# An antibody interface on ribosomal protein uL24

The surface that the binder covered on uL24, a protein of the bacterial large ribosomal subunit, comprised a lysine-rich loop and neighbouring strands bearing hydrophobic side chains. The binder was an antibody Fv, numbered here sequentially along each chain. All structures and binding effects described were predicted by computation, and none was measured.

Target sequence: MFTVIKNTNLKKGDNVAVLAGKDKGKTGKVISVDRKTMRVTVEAINMHTRFEKKHTGKPGQKISFPAPMSASKLILVCPNCAKGTRIGHQILENGKKQRICKKCKKAI

Starting design: VH: QVQLQQSAAELARPGASVKMSCKASGYTSNFYFMHWIKQRPGQGLEWIGYIFPYLDYTEYNQKFRDKTTLTADKSSSTAYMQLSSLTSEDSAVYYCAREGSGGDGHLYWGQGTLVTVSA VL: QAVVTQESALTTSPGETVTLTCRSSTGAITAGNRPNWVQEKPDHLFTGLIGGTSNRFPGVPARFSGSLIGDKAALTITGAQTEDEAIYFCALDISGQLVFGGGTKLTVL

In silico complex, binder last:
């Protein structure tokens, strides 16, 4: 079976939409990318809760945080055309790679 | 509550194309996923694909990728499915099913569109 | 390709409790698979029963409940009635795609 990793080239600051799981249909900004595990942390998405025990000067409390999630569950929302898109690449004159939107063909 | 009204039955010849519609009422958001499902007589249900109109994004079951085209018109709250190069294997009832927007995991089904392909 | 498997047929009696199951070839079913149960009655009448593992649709009788049991999703009918005779399909979200089981024909005698 092939797993298409749709957005292995996501970057911090990208706007993404969730295509699977409990947060399907939601959008958010990428906070961080862990390229070793191919996991992505997205603002306000995949929220988990843990309880911190009482400490000196503080009562016990619940803490909510966005946990990393598989990049395969995400699609880029193109900043130019606002559509969900896969990320393509082009080689610039100086030899560097640049991300492009496969739908509108503009640089991302 | 989402209600889905599908277009009337289609009778078509082999090699033709048909385009059917699924109109949502109670539609208040562009963030919903609309699925299409095929059921042949005496057979189970096959997922064809979905469209997420907010992002103009589609996913297809690979079996149907060359057979079907999914589109939507957000201004009329209507999703469309076109079947091309019809054969007798395409004779079936086709359903649209919309995901609920409240995180409840519901699928709301249309009444189905019968397609009959006959020489 | 993921396969979703259901019992092909089950028989119960009015007033009995019956449980239909749904399993995935990809592993244990979790809440993230968002199990969905739909009832098919004659003339291709599809009625949604359960979404998101256990969320009953408005208007669906309380005798229908959904759960995760072990590695499977389950639909339980507590106090089956003769009108519950139907075909029941489960659907799972597997990698963003919807996969249907083969359906369970429930007979109520």
């Amino acid at each position: 079976m092939f797993t298409v990793i749709k957005n292995t080239n996501l970057k911090k600051g990208d706007n993404v939409a969730v295509l699977a799981g409990k947060d399907k249909g939601k959008t958010g900004k990428v906070i961080s990318v862990d390229r070793k595990t191919m996991r992505v942390t997205v603002e306000a998405i995949n929220m988990h809760t843990r309880f911190e025990k009482k400490h000196t000067g503080k009562p016990g409390q619940k803490i909510s945080f966005p946990a990393p999630m598989s990049a395969s569950k995400l699609i880029l929302v193109c900043p130019n055309c606002a559509k969900g898109t896969r990320i393509g690449h082009q080689i610039l004159e100086n030899g560097k790679k640049q991300r492009i939107c496969k739908k509108c063909k503009k640089a991302i | 509550q989402v209600q889905l009204q599908q277009s009337a039955a289609e009778l078509a010849r082999p090699g033709a194309s048909v385009k059917m519609s699924c109109k949502a009422s109670g539609y208040t958001s562009n963030f919903y996923f609309m699925h299409w499902i095929k059921q042949r007589p005496g057979q189970g249900l096959e997922w064809i694909g979905y469209i997420f109109p907010y992002l103009d994004y589609t996913e297809y079951n690979q079996k149907f990728r060359d057979k079907t085209t999914l589109t939507a018109d957000k201004s009329s709250s209507t999703a469309y499915m076109q079947l091309s190069s019809l054969t007798s294997e395409d004779s079936a009832v086709y359903y649209c099913a919309r995901e609920g927007s409240g995180g409840d995991g519901h699928l709301y089904w249309g009444q189905g569109t019968l397609v009959t392909v006959s020489a | 390709q993921a396969v979703v498997t259901q019992e092909s047929a089950l028989t119960t009696s009015p007033g009995e409790t019956v449980t239909l199951t749904c399993r995935s070839s990809t592993g244990a079913i979790t809440a993230g698979n968002r199990p969905n149960w739909v009832q098919e009655k004659p003339d291709h009448l599809f009625t949604g029963l359960i979404g998101g593992t256990s969320n009953r649709f408005p208007g669906v009788p309380a005798r229908f409940s959904g759960s995760l049991i072990g590695d499977k999703a389950a639909l339980t009918i507590t106090g089956a009635q003769t009108e519950d005779e139907a075909i029941y399909f489960c659907a799972l979200d597997i990698s963003g795609q919807l996969v249907f089981g083969g359906g369970t024909k429930l007979t109520v005698l």

In the starting design, heavy F33 lay against target L19, K24 and G25, while heavy E99 formed a salt bridge with K24 and light R34 rested on target G21. Heavy CDR-H2 covered the strands, where acidic residues met target K83 and R86. Each trial was built on the current lead, initially this design, and compared with it.

## The strands and the adjoining loop

The first trial combined heavy Y50N and D56R, and predicted affinity dropped sharply. The variant could not be placed confidently on the target. Heavy Y50 had only grazed target L19 and K24, but heavy D56 had formed a salt bridge with target K83 and a backbone hydrogen bond to K103. An arginine between these lysines may have been repelled.

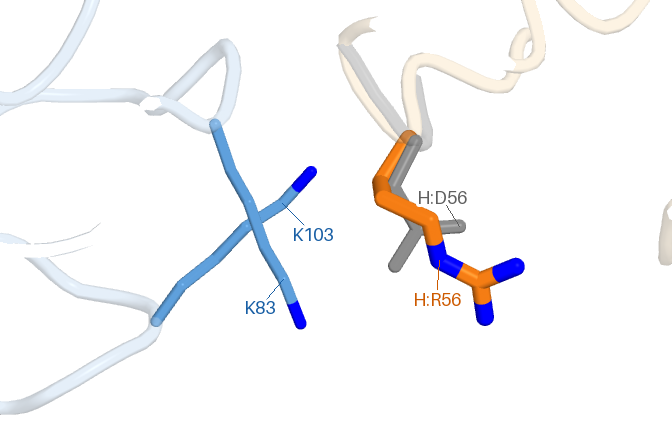
Heavy D56R, laid onto the earlier pose near target K83 and K103, with the old side chain gray, the new one orange and target residues blue. Only one of the repeated predictions is pictured each time, with dashes for its possible hydrogen bonds; only those that persist from model to model count as bonds in the text.

With heavy F33L, L55I and Y57V, the binder was predicted to bind much worse, and no reliable pose emerged. All three original residues had made hydrophobic contacts: heavy F33 with the target loop, heavy L55 with target V77 and G84, and heavy Y57 with target L19 and I75. The replacements were also hydrophobic, suggesting that size and shape mattered.

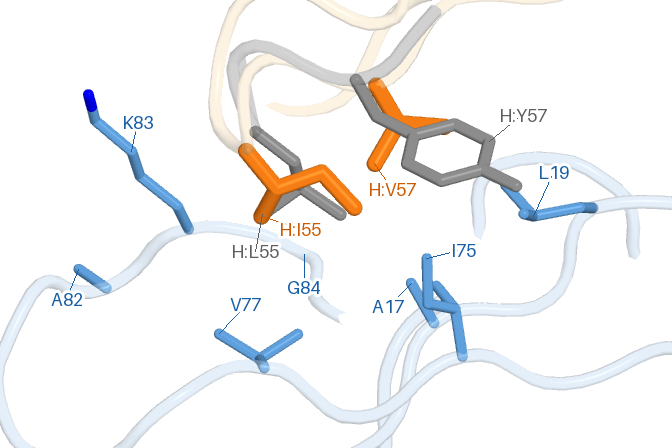
Heavy L55I and Y57V beside target L19, I75, V77 and G84.

Against the current lead, heavy F33W with L55T ranked far lower for predicted binding. Its position on the target was uncertain. Tryptophan may have crowded the site over target L19, K24 and G25, while threonine offered less nonpolar surface to target V77.

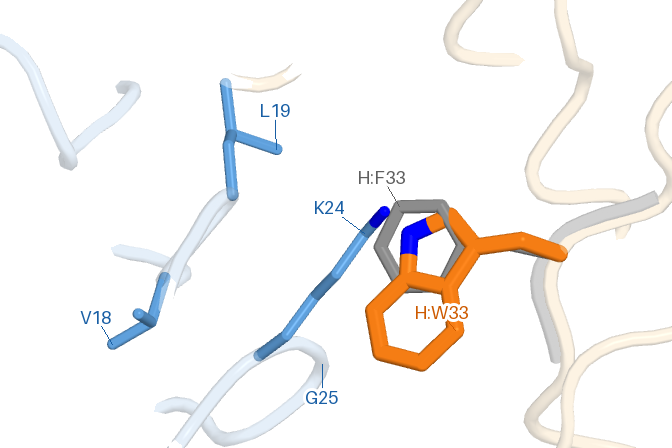
Heavy F33W, laid onto the earlier pose near target L19, K24 and G25.

For heavy F33D and D56N with light D93E, computed affinity fell steeply, leaving no dependable pose. Light D93 had only brushed target A20, G21 and K24. Aspartate at heavy 33 might have complemented K24 in charge, but it removed the ring covering target L19, plausibly the greater loss. Heavy D56N also removed the charge facing target K83.

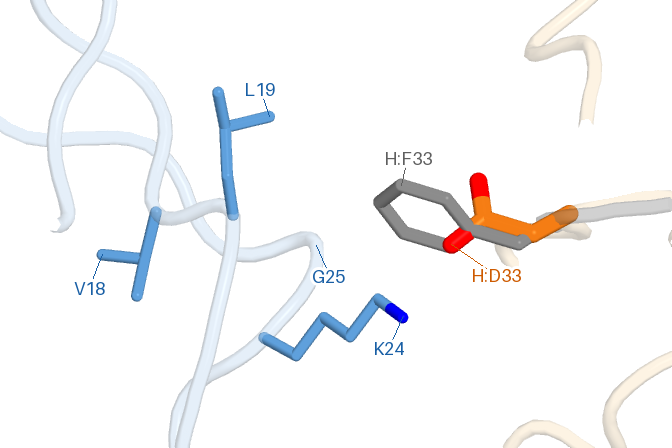
Heavy F33D, laid onto the earlier pose near target L19, K24 and G25.

Under heavy F52Y and light S95N, the modelled interaction was favoured, and this variant became the current lead. Heavy F52 had scarcely reached target G25, whereas tyrosine hydrogen-bonded to its backbone. Light N95 gained only a glancing contact with target A20. The added hydroxyl was thus the likelier contributor, although the changes were not tested separately.

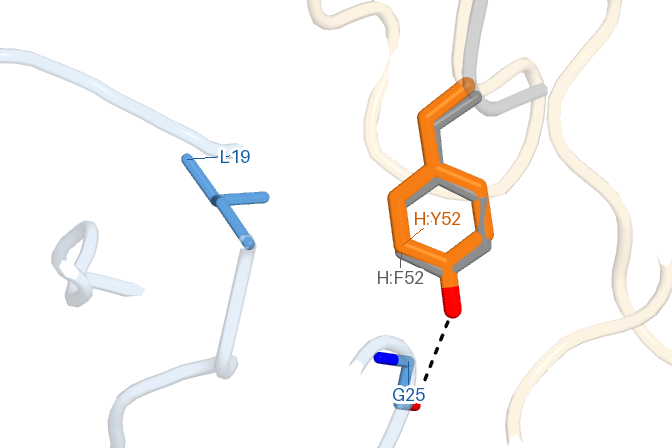
Heavy F52Y beside target L19 and G25.

## The surroundings of target K24 and L19

Heavy E99V and light R34N together sent predicted affinity far down, and the complex could not be modelled with confidence. Light R34 had held a positive charge near target K24, so neutralising it might have relieved repulsion. Valine, however, removed the salt bridge from heavy E99 to that lysine, which was probably the more serious loss.

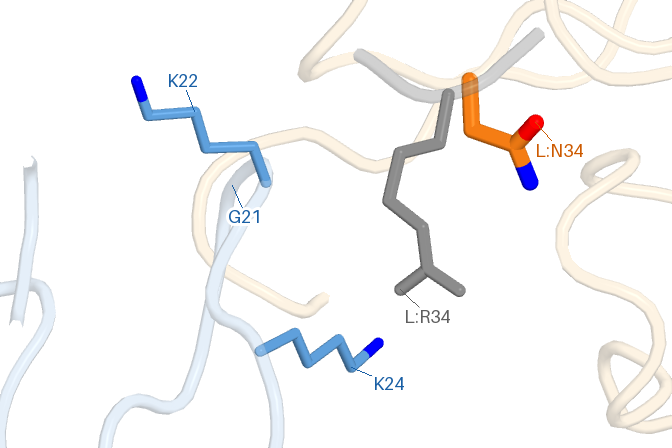
Light R34N beside target G21, K22 and K24.

When heavy H35F and L55A were introduced, the binder was expected to bind far more weakly. No convincing pose was found. Heavy H35 had been marginal to target K24, while heavy L55 had packed against target V77 and G84. Alanine could in principle preserve the backbone hydrogen bond to G84, but was probably too short to reach V77.

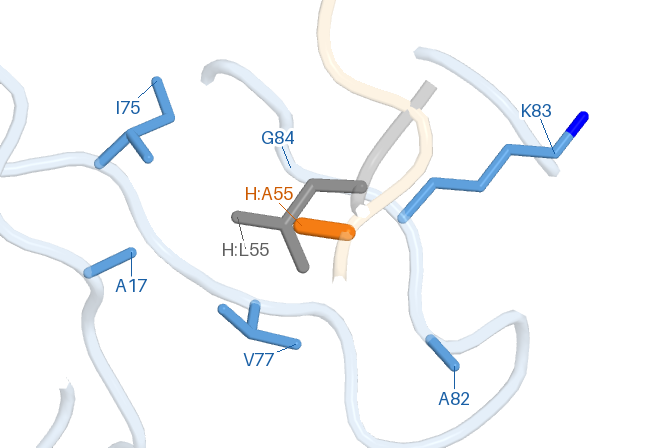
Heavy L55A beside target V77 and G84.

Heavy F33A with light D93W placed well below the current lead in predicted binding, without a settled pose. In the lead, light D93 formed a second salt bridge to target K24. The variant therefore removed both an acidic partner for this lysine and the ring lying along it, and either loss could have mattered.

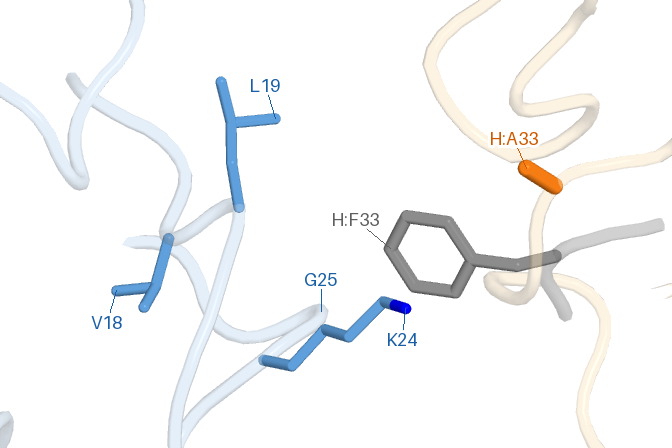
Heavy F33A beside target L19, K24 and G25.

With heavy F33S and Y57F, computed affinity declined greatly, and the binder's placement was again unresolved. Phenylalanine retained the ring that heavy Y57 had laid on target L19, I75 and G84, but lacked the hydroxyl for a hydrogen bond to target R86. Serine at heavy 33 gave up most of that position's packing surface, which seemed the larger disruption.

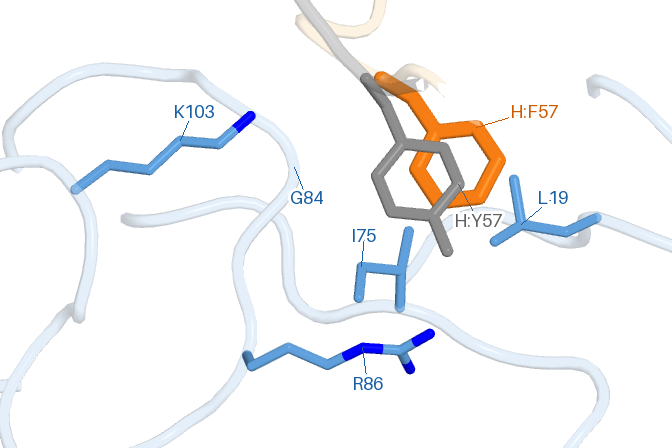
Heavy Y57F, laid onto the earlier pose near target L19, I75, G84 and R86.

## The light-chain edge and the heavy-chain aromatics

The modelled interaction strengthened under heavy F31N and light G32D, and both changes were carried forward. Light G32 had been at the fringe of target G21 and K22. Aspartate packed against G21, hydrogen-bonded to the K22 backbone and formed a salt bridge with target K73, suggesting that an acid suited this basic edge. Heavy N31 merely brushed target G25.

Elsewhere, heavy Y52 settled on target L19 and light R34 on K22. Light D93 exchanged its K24 salt bridge for a hydrogen bond to the G21 backbone, and heavy Y57 lost its bond to R86.

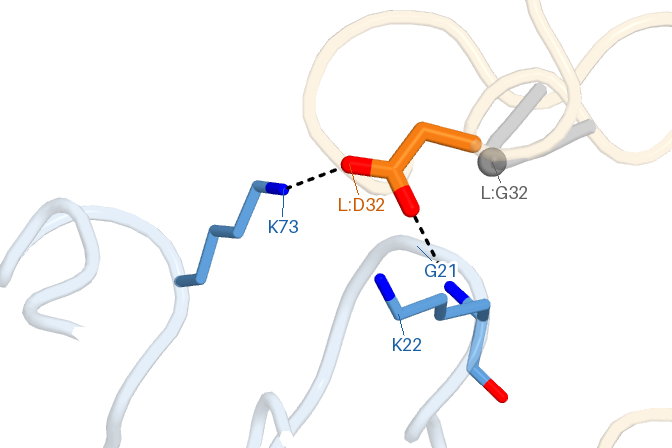
Light G32D beside target G21, K22 and K73.

Heavy F33Y and Y54V with light D32Q lowered predicted affinity severely. Heavy Y33 hydrogen-bonded to the target G25 backbone but left L19, while heavy Y52 lost its contacts with both, as though the tyrosines competed. Heavy E99 no longer packed on target K24. Light Q32 kept the bond to the K22 backbone but lacked the K73 salt bridge. Heavy 54 was peripheral before and after, so the other changes seemed likelier causes.

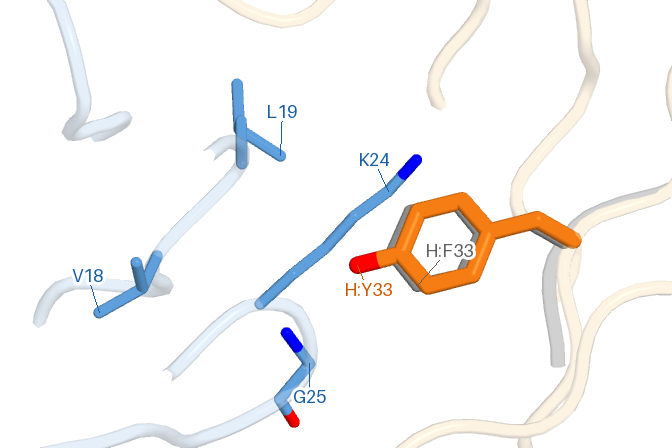
Heavy F33Y beside target L19, K24 and G25.

Given heavy L55Y, D56Y and G103D, the binder was predicted to bind about equally well, and the lead was retained. Heavy Y55 kept the contact with target V77 and the G84 backbone bond, adding packing on A17 and a hydrogen bond to T27. Heavy Y56 still packed against target K83 without the salt bridge, and heavy D103 only skimmed K22. Heavy Y57 and E59 engaged target R86, while light R34 and D93 each lost a loop contact, so gains and losses may have cancelled.

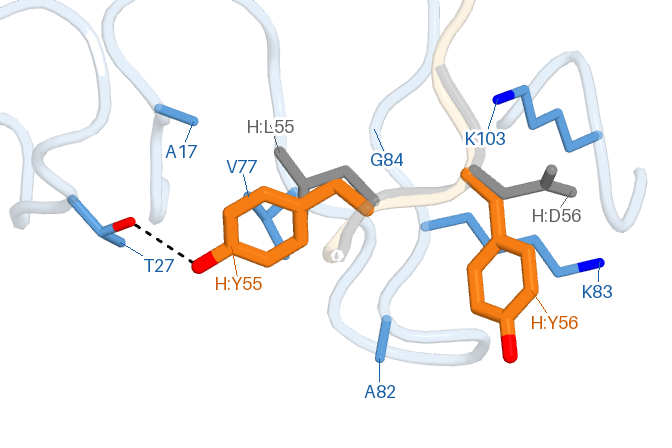
Heavy L55Y and D56Y beside target A17, T27, V77 and K83.

## The CDRs around target G21 to G25

Benchmarked against the current lead, heavy Y54K, G100T and G103P ranked higher for predicted binding, and the variant replaced it. Heavy P103 packed against target K22, which glycine had hardly touched, and heavy G102 gained a backbone-to-backbone hydrogen bond with target K24. Heavy K54 remained peripheral, and heavy T100 made no steady contact. Replacing two glycines may have stiffened CDR-H3 in a suitable shape, though no single change could be credited.

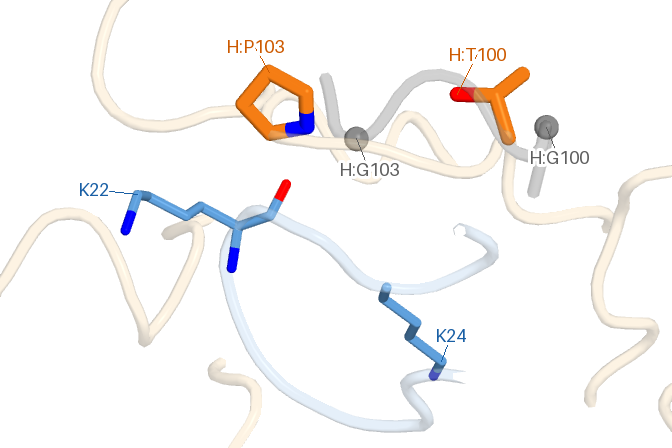
Heavy G103P and G100T near target K22 and K24.

For heavy Y52F with light R34L, computed affinity stayed roughly level, and the lead stood. Heavy F52 lost the hydrogen bond to target G25 and most of the L19 contact, light L34 kept only the packing on target G21, and heavy N31, G102 and P103 also lost loop contacts. Removing the positive charge near target K24, which regained its salt bridge with light D93, may have compensated. The contacts did not fully explain the tie.

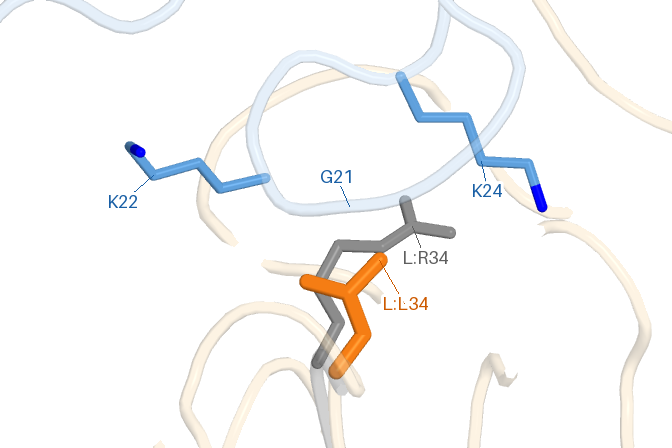
Light R34L beside target G21, K22 and K24.

Under heavy Y52W and D56Y, the predicted interaction was essentially unaffected, and neither change was kept. Tryptophan traded the hydrogen bond to target G25 for broader packing across A17, L19 and G25. Heavy Y56 again lay along target K83 without a salt bridge. Light R34 and D93 lost their bonds to target G21, and heavy L55 its packing on G84, losses that the larger rings perhaps offset.

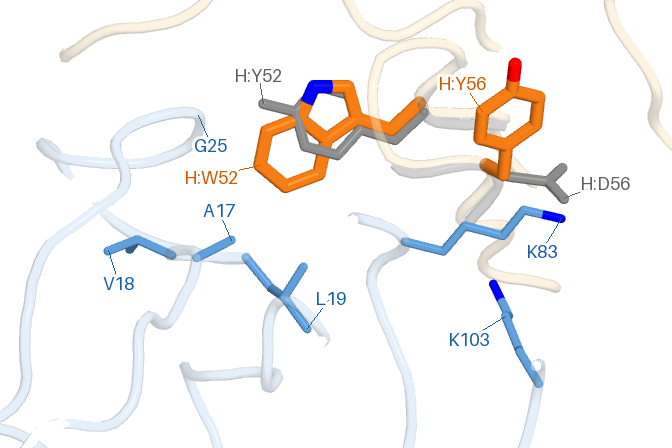
Heavy Y52W and D56Y beside target A17, L19, G25 and K83.

Heavy N31D with light D32E and R34K left predicted affinity about flat, so the lead was unchanged. Light E32 preserved the K73 salt bridge and the K22 backbone bond, and light K34 retained the contacts with target G21 and K22 while no longer approaching K24. Heavy D31 lost the hydrogen bond that asparagine made to target G25 in the lead, and heavy Y52 slipped off L19. Conserving charge on the light chain apparently preserved its main contacts.

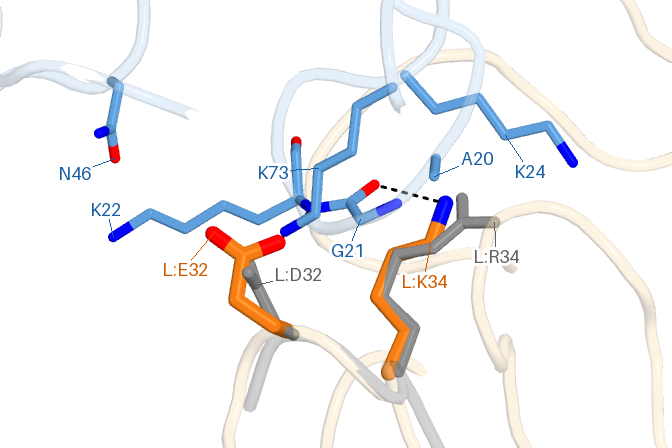
Light D32E and R34K beside target G21, K22, K24 and K73.

## What the predictions favoured

The best design was the lead established in the thirteenth trial, carrying heavy F31N, F52Y, Y54K, G100T and G103P with light G32D and S95N. It had a confidently modelled interface and was predicted to bind far better than the starting design.

Final design: VH: QVQLQQSAAELARPGASVKMSCKASGYTSNNYFMHWIKQRPGQGLEWIGYIYPKLDYTEYNQKFRDKTTLTADKSSSTAYMQLSSLTSEDSAVYYCARETSGPDGHLYWGQGTLVTVSA VL: QAVVTQESALTTSPGETVTLTCRSSTGAITADNRPNWVQEKPDHLFTGLIGGTSNRFPGVPARFSGSLIGDKAALTITGAQTEDEAIYFCALDINGQLVFGGGTKLTVL

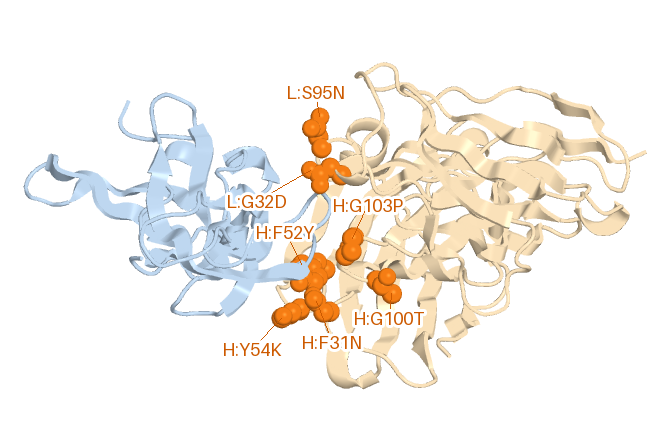
The final complex, with the target pale blue, the binder pale orange and side chains differing from the start shown as orange spheres.

The predictions favoured a binder that met the target's lysines with acids, packed along their side chains and hydrogen-bonded to the loop backbone. Around the loop, this meant phenylalanine at heavy 33, glutamate at heavy 99 for target K24, aspartate or glutamate at light 32 for target K73, and proline at heavy 103 against target K22. Tyrosine at heavy 52 served both target L19 and G25, although other aromatics were tolerated. On the strands, the models preferred leucine or tyrosine at heavy 55, aspartate or tyrosine at heavy 56, and tyrosine at heavy 57. Light 34 accepted arginine, lysine or leucine.

Because changes were always tested in combination, individual assignments remained inferences. The predictions argued most consistently against replacing heavy F33, and also against small or beta-branched residues at heavy 55, arginine at heavy 56, and loss of the acids at heavy 99 and light 32.